# A nanobody against a methionine-rich face of an Echinicola protein

The nanobody covers a patch of strands and neighbouring loops, rich in methionine, on a glyoxalase/fosfomycin resistance/dioxygenase domain-containing protein from Echinicola. Both the structures and the effects of edits on binding are computed, not measured.

Target sequence: MIKINPYLSFDGNCKEAMTYYQHCLGGKLSFMTMADGPMAEETPHEQLTQIMHAELRNGELVLMATDMQGPDGHRPGNDMGIQLIFDDEAEIHQCFDRLAEGGEIFEPVRKQFWGDIFGVLRDKFGKKWQVLLPSNQK

Starting nanobody: QVQLVESGGGLVQAGGSLRLSCVVSGSTPHTLLEGWYRQAPGKQRELVAAIDFLGNTRYVDSVKGRFTISKDNAKKTVYLQMNSLKPEDTADYFCNLLLASEGYKNVWGQGTQVTVSS

Predicted starting complex, target first:
């Protein structure tokens, strides 16, 4: 079985963002910083709090993130999003409102003409989210 | 179980070169760092070089420009190319993996001896 987990990149604010996602999504959050790792002595003081790896886990939900950057640096885009699928109408509205706080709503969360409850936002950290409650119509 | 086996150590004259290999066997979950450490007699183990899961490499100052860490994922092998060796490089060299598995876990090899004669 193949699994997929979102792995997010940040430019120094991974801890702030992942802490906020824990508030929005619930679950258990863990971090490893540059200071925790074996390269702390070779790391400039201002970079010691950068996150090497972060995980947020809540049941089937797994979200991973880092402040580490590859050779191309941090290059935010607009062509990716994360879809959250709900089975509870109160939860989809509550989660959407939390994620949208300080961000931008592209599609308000509401029942669409095809039956699903659906919404689209960019959060205050620049990450795009979709929320979906599938219709049980066949 | 994850196991690491180092090889490639030995006796070499100053100015010479060696290539260390670390063969990784077993199931490795998310590997955050792969590294080489060394320990000279009477000293503490120190980091020499590391490569992260994004491919970035880091080196201690004393080996920069002389040592190169690399990996071959198909062979499950981490390498340390050591050039322009000096007597101060004499040590036991250890491979290490830092794994994200039920917390964070270090896995160590048994080591390979490098002796640099003047």
């Amino acid at each position: 079985m193949i699994k997929i987990n979102p792995y997010l990149s940040f430019d120094g604010n991974c801890k702030e963002a992942m802490t906020y996602y824990q508030h929005c999504l619930g679950g258990k959050l863990s971090f490893m910083t540059m200071a925790d790792g074996p390269m702390a002595e070779e790391t400039p003081h201002e970079q010691l709090t950068q996150i090497m790896h972060a995980e947020l886990r809540n049941g089937e939900l797994v979200l991973m993130a880092t402040d580490m950057q590859g050779p191309d640096g941090h290059r935010p885009g607009n062509d990716m999003g994360i879809q959250l699928i709900f089975d509870d109408e109160a939860e989809i509205h509550q989660c959407f409102d939390r994620l949208a706080e300080g961000g931008e709503i592209f599609e308000p969360v509401r029942k669409q003409f095809w039956g699903d409850i659906f919404g689209v936002l960019r959060d205050k950290f620049g990450k795009k989210w979709q929320v979906l409650l599938p219709s049980n119509q066949k | 179980q994850v196991q690491l086996v180092e090889s490639g150590g030995g006796l070499v004259q100053a100015g010479g070169s060696l290539r260390l290999s670390c063969v990784v066997s077993g199931s490795t979950p998310h590997t955050l760092l792969e590294g080489w450490y060394r320990q000279a007699p009477g000293k503490q183990r120190e980091l020499v070089a590391a490569i992260d899961f994004l491919g970035n490499t880091r080196y201690v100052d004393s080996v920069k420009g002389r040592f190169t860490i690399s990996k071959d994922n198909a062979k499950k092998t981490v390498y340390l190319q050591m050039n322009s060796l000096k007597p101060e490089d004499t040590a036991d060299y250890f491979c290490n993996l830092l794994l994200a598995s039920e917390g964070y876990k270090n896995v160590w090899g048994q080591g390979t001896q490098v002796t640099v004669s003047s």

Numbering is sequential along each chain and follows no antibody scheme. At the start, CDR1 and CDR3 share target His53, with CDR1 extending to Pro38, Met39 and Met52, and CDR3 to Phe31 and Met32. CDR2 lies over target Tyr7 and the stretch from Thr66 to Gln69. Each round edits the running best.

## Contacts across the CDRs

Round 1 makes His30→Phe/Leu54→Phe/Arg58→His/Tyr104→Trp and is predicted to improve binding. In CDR1, Phe30 rests on target Tyr7, which histidine only grazed. In CDR2, Phe54 adds target Thr66 and Gly70 to leucine's Met68 and Gln69, while His58 keeps target Met39 but loses arginine's hydrogen bond to Thr43. In CDR3, Trp104 holds target Phe31 and Met32 but leaves His53, and the Gly103 backbone gains a hydrogen bond to target Glu55. Broader nonpolar packing may explain the gain, and all four edits carry forward.

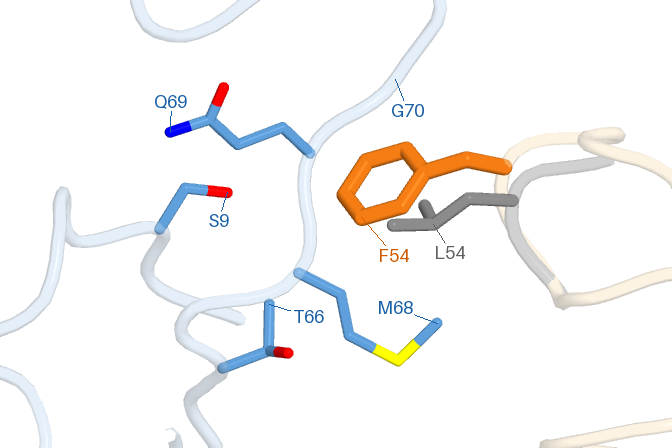
Leu54→Phe, with the old side chain gray, the new one orange, and target Thr66, Met68, Gln69 and Gly70 blue. Each close-up shows one of several predicted models, with close polar atoms joined by dashes; some don't hold up in repeat predictions, and the text doesn't count them.

Round 2, Phe30→Gly/Leu33→Gln/Asp52→Tyr, ranks far lower. The variant has no reliable pose, so only the old contacts offer clues. Glycine removes the ring on target Tyr7, glutamine brings a polar amide to target Pro38, Met39 and Met52, and tyrosine may crowd target Met68.

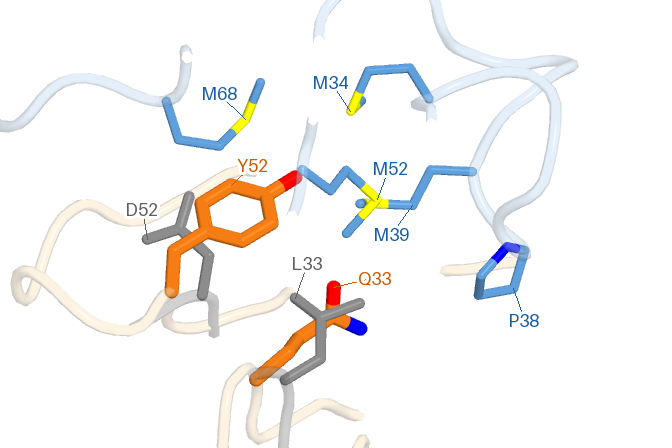
Leu33→Gln/Asp52→Tyr beside target Pro38, Met39, Met52 and Met68.

With Leu33→Met/Asp52→Tyr/Phe53→Tyr/Phe54→Trp in round 3, predicted affinity decreases sharply, and the binder's placement is uncertain. Three consecutive CDR2 side chains grow where the running best already meets target Tyr7 and Met68. Crowding is plausible, although the more flexible methionine at binder position 33 could also contribute.

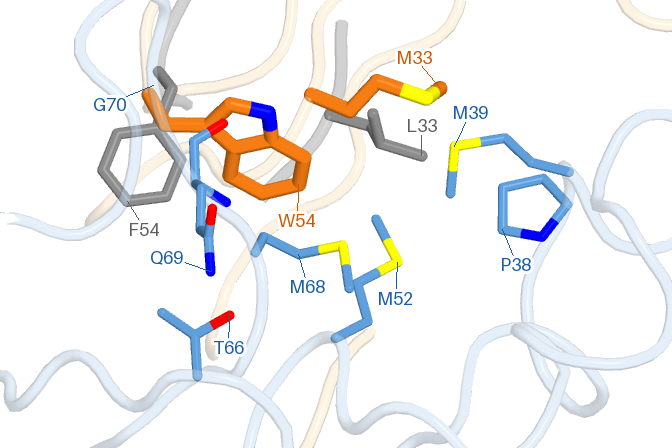
Leu33→Met/Phe54→Trp with target Pro38, Met39, Met52, Thr66 and Met68.

Round 4 tries Asp52→Glu/Tyr59→Arg/Ala100→Leu/Gly103→Ala, which ranks much worse. The new contacts cannot be assigned. In the running best, Ala100 sits against target His53 and Gly103 bonds to target Glu55, so CDR3 may need small residues here. The longer acid beside target Met68 is another possible cause.

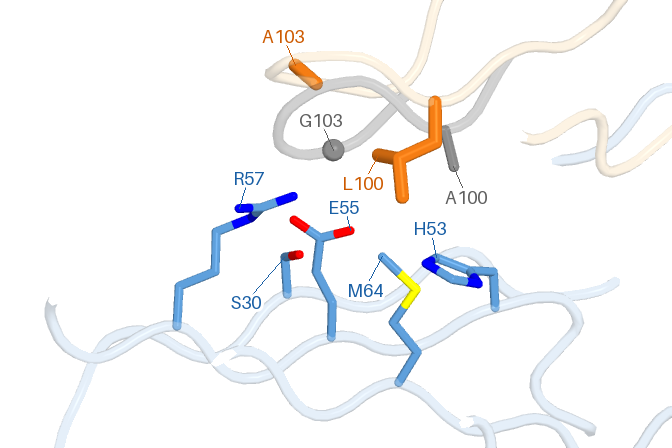
Ala100→Leu/Gly103→Ala near target His53, Glu55 and Arg57.

## CDR2 and the target's Met68 loop

In round 5, Phe30→Val/Phe54→Gly is predicted to impair binding. Val30 still reaches target Tyr7, but Gly54 merely skims target Gln69, Gly70 and Pro71, giving up the ring's packing on Thr66 and Met68. That loss seems the likelier cause. Binder Asp61 also moves clear of the like-charged target Glu42, which is evidently not enough to compensate.

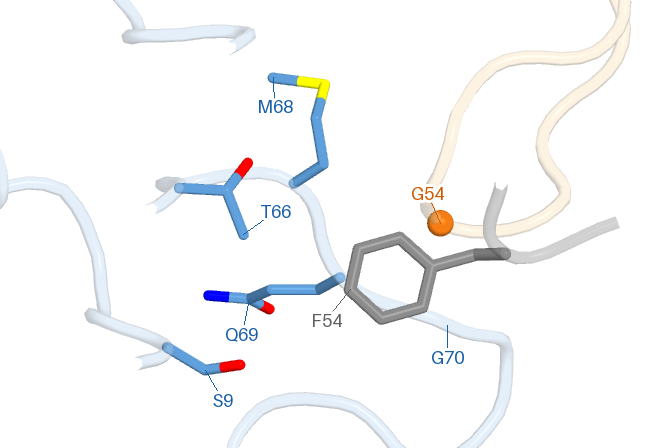
Phe54→Gly beside target Thr66, Met68, Gln69 and Gly70.

Round 6 brings Phe54→Asp/Tyr59→Phe and ranks far below the running best. No dependable pose emerges. Binder Tyr59 only brushed target Glu42, so suspicion falls on Asp54: a carboxylate would be costly to strip of water against the nonpolar side chain of target Met68.

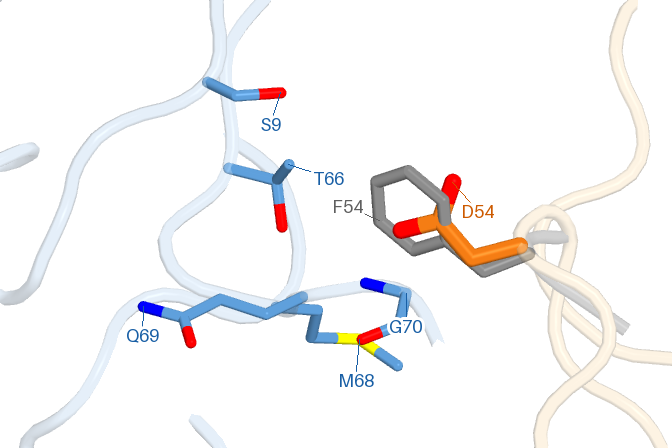
Phe54→Asp with target Thr66, Met68, Gln69 and Gly70.

Phe54→Leu/His58→Asn/Leu98→Pro/Glu102→Val, in round 7, is predicted to impair binding severely, and the complex is poorly defined. The CDR2 edits remove rings from the target's Met68 loop and Met39. Proline replaces a leucine lying on target Met32 and, lacking a backbone NH, may distort the base of CDR3. Binder Glu102 had little contact to lose.

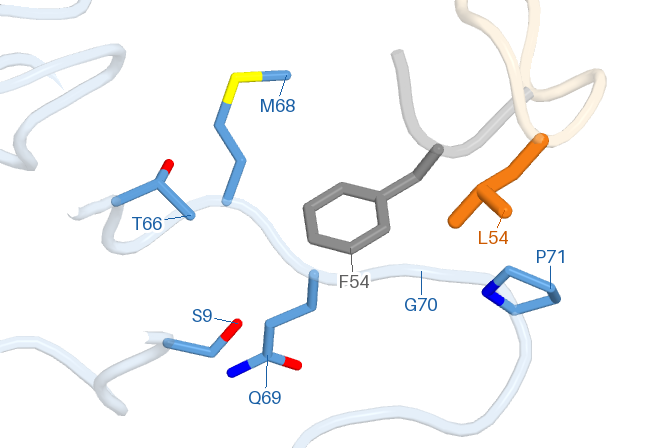
Phe54→Leu, with the variant laid onto the earlier design's pose, near target Thr66, Met68, Gln69 and Gly70.

## The strands bearing target Tyr7 and His53

Round 8, Leu32→Phe/Tyr59→Met/Ser101→Lys/Gly103→Ser, ranks much lower and yields no trustworthy geometry. Binder Leu32 lies against target His53, where a rigid ring may not fit. Serine could also disfavor the backbone shape that lets Gly103 reach target Glu55, but these effects cannot be separated.

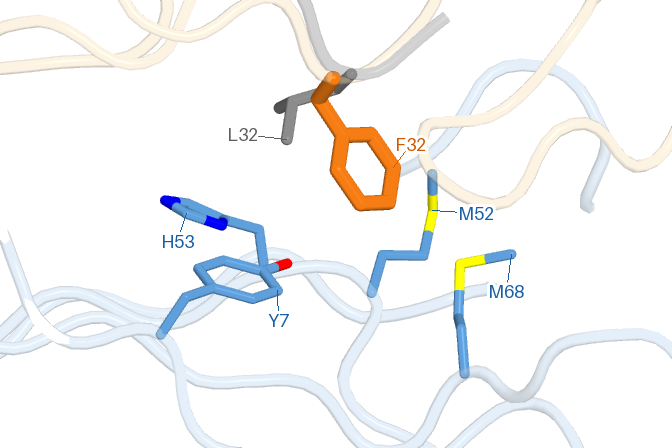
Leu32→Phe among target Tyr7, Met52, His53 and Met68.

Round 9 makes Phe53→Ser/Phe54→Leu, and predicted affinity decreases. The new pose is uncertain, but serine could hardly replace the aromatic surface that Phe53 lays on target Tyr7. Leu54 restores the starting residue, which covered less of the target's Met68 loop than phenylalanine.

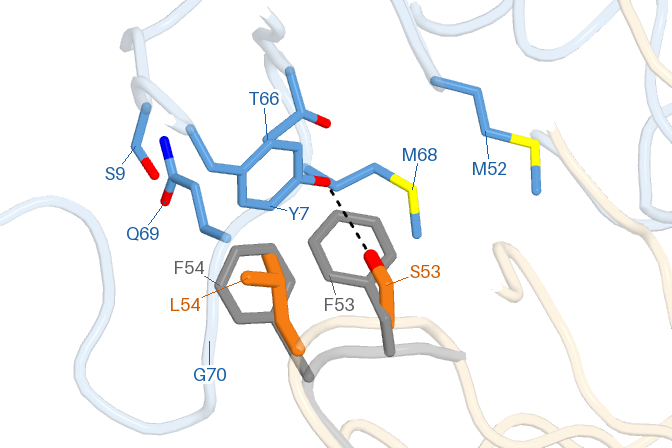
Phe53→Ser/Phe54→Leu beside target Tyr7, Thr66, Met68 and Gln69.

In round 10, Phe53→Met/Leu98→Ala ranks worse. Met53 keeps target Tyr7 and adds Thr66 and Met68, and binder Tyr37 picks up target Pro38. Ala98, however, loses leucine's hold on target Met32, and the bond from Gly103 to target Glu55 disappears. The CDR3 losses appear to outweigh the gains, though methionine may also be a poor substitute for the ring.

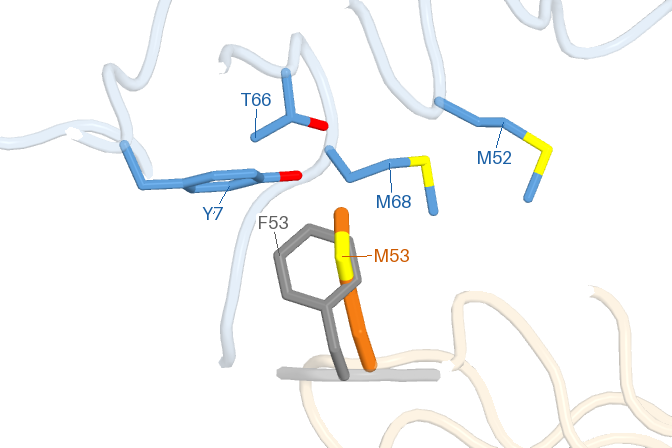
Phe53→Met with target Tyr7, Met52, Thr66 and Met68.

## The patch around target Met32, Pro38 and Met52

Round 11 introduces Leu32→Ile/Leu33→Asp/Phe53→Met/Leu98→Gly, and predicted affinity decreases steeply. The binder cannot be placed with confidence. Asp33 puts a charge where leucine met target Pro38, Met39 and Met52, while Gly98 leaves no side chain for target Met32. Either could spoil this nonpolar patch.

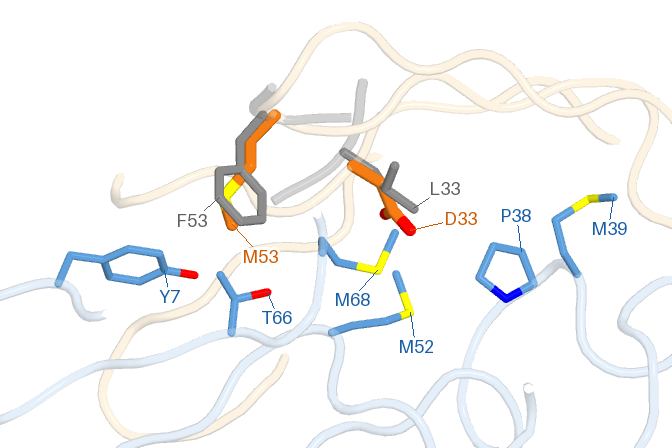
Leu33→Asp/Phe53→Met near target Tyr7, Pro38, Met39 and Met52.

Phe53→Ile/His58→Ala/Leu98→Lys/Trp104→Tyr, in round 12, ranks far worse, again without a credible pose. Lysine's charge probably suits target Met32 poorly. The CDR2 edits also take rings away from target Tyr7 and Met39, while Tyr104 simply returns to the starting residue.

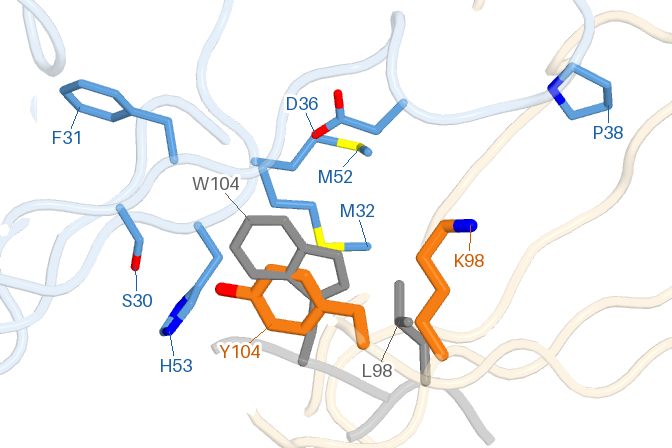
Leu98→Lys/Trp104→Tyr with target Phe31, Met32, Met52 and His53.

Round 13 tries Leu33→Tyr/Ser101→Asp/Trp104→Pro, which ranks higher. Tyr33 keeps target Pro38 and Met52 and trades Met39 for Met68. Its CDR1 neighbours gain too: Phe30 reaches target His53, and Leu32 reaches target Met32 and Met52. Pro104 stays on target Met32 and exchanges Phe31 for Asp36, while Asp101 has no lasting contact where serine grazed target Glu55.

Binder Asp61 moves away from target Glu42, and the Gly103 hydrogen bond is lost, so that bond appears dispensable. Fuller CDR1 packing is a reasonable explanation, though no edit is isolated. All three enter the running best.

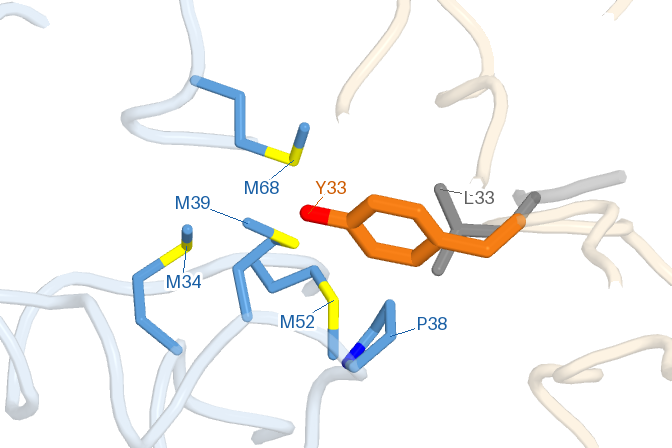
Leu33→Tyr among target Pro38, Met39, Met52 and Met68.

In round 14, Phe30→Asn/Tyr33→Leu/Phe54→Leu/Pro104→Tyr is predicted to impair binding greatly. No reliable pose shows why. Three edits restore starting residues, presumably undoing earlier gains, and Asn30 puts a small polar group where a ring lay on target Tyr7 and His53.

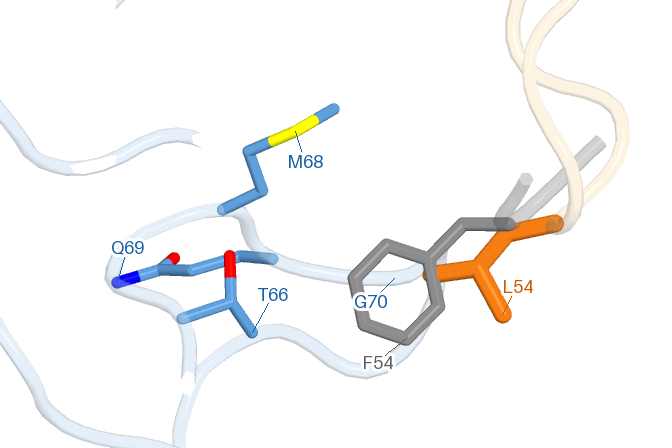
Phe54→Leu, with the variant superimposed on the earlier design's pose, beside target Thr66, Met68, Gln69 and Gly70.

With Phe54→Val/Leu98→Phe in round 15, predicted affinity increases, and both edits are kept. Phe98 retains leucine's contacts with target Met32 and Met52 and extends to Gly37 and Pro38. Val54 gives up target Thr66 but holds Met68, Gln69 and Gly70, so a ring is apparently unnecessary there. Binder Leu47 loses target Pro38, and Pro104 loses target Asp36. Aromatic rings pack well against methionine and proline, which may offset these losses, but the gain belongs to the pair.

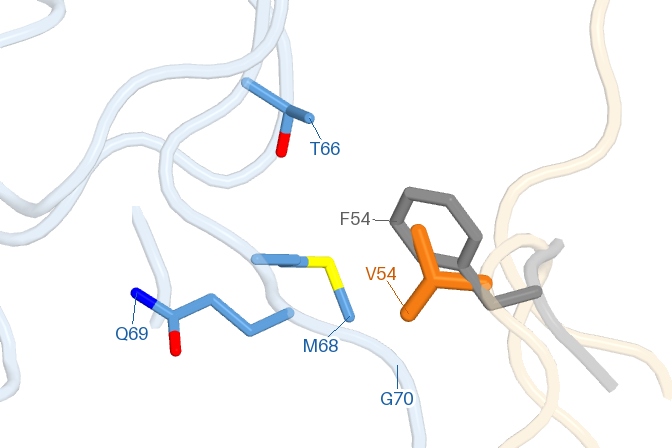
Phe54→Val against target Thr66, Met68, Gln69 and Gly70.

## The whole interface

The round 15 design is the overall best, carrying His30→Phe/Leu33→Tyr/Leu54→Val/Arg58→His/Leu98→Phe/Ser101→Asp/Tyr104→Pro. It ranks far better than the start, and its interface is predicted with moderate confidence.

Final nanobody: QVQLVESGGGLVQAGGSLRLSCVVSGSTPFTLYEGWYRQAPGKQRELVAAIDFVGNTHYVDSVKGRFTISKDNAKKTVYLQMNSLKPEDTADYFCNLFLADEGPKNVWGQGTQVTVSS

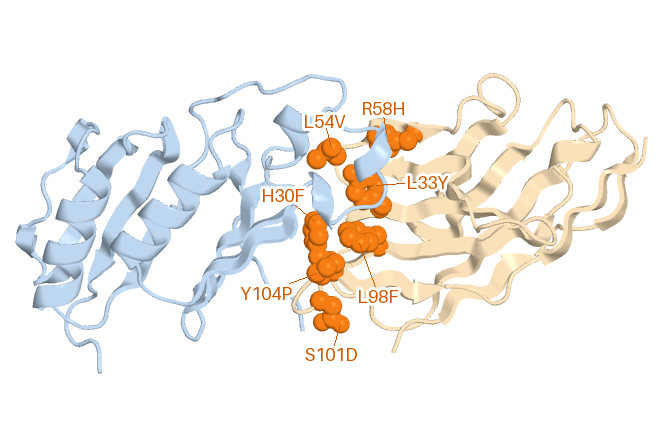
The final complex, with the target pale blue, the binder pale orange and side chains that differ from the start as orange spheres.

The predictions favor aromatic side chains over this target's methionines and rings. Binder Tyr33 and Phe98 share target Pro38 and Met52, while Phe30 and Phe53 cover target Tyr7. Binder position 54 is best served by a nonpolar side chain, valine or phenylalanine, against the target's Met68 loop.

Around these, binder Leu32 and Ala100 meet target His53, Pro104 meets target Met32, and Leu47 and His58 flank target Met39. Binder Asp52 lies against target Met68, and Asn56 hydrogen-bonds to the backbone of target Gln69.

The predictions disfavor charge at binder positions 33, 54 and 98, very small or polar residues at 30 and 53, stripping the side chain from 54 or 98, and extra bulk at 52. Because every round combines edits, each of these preferences remains an inference.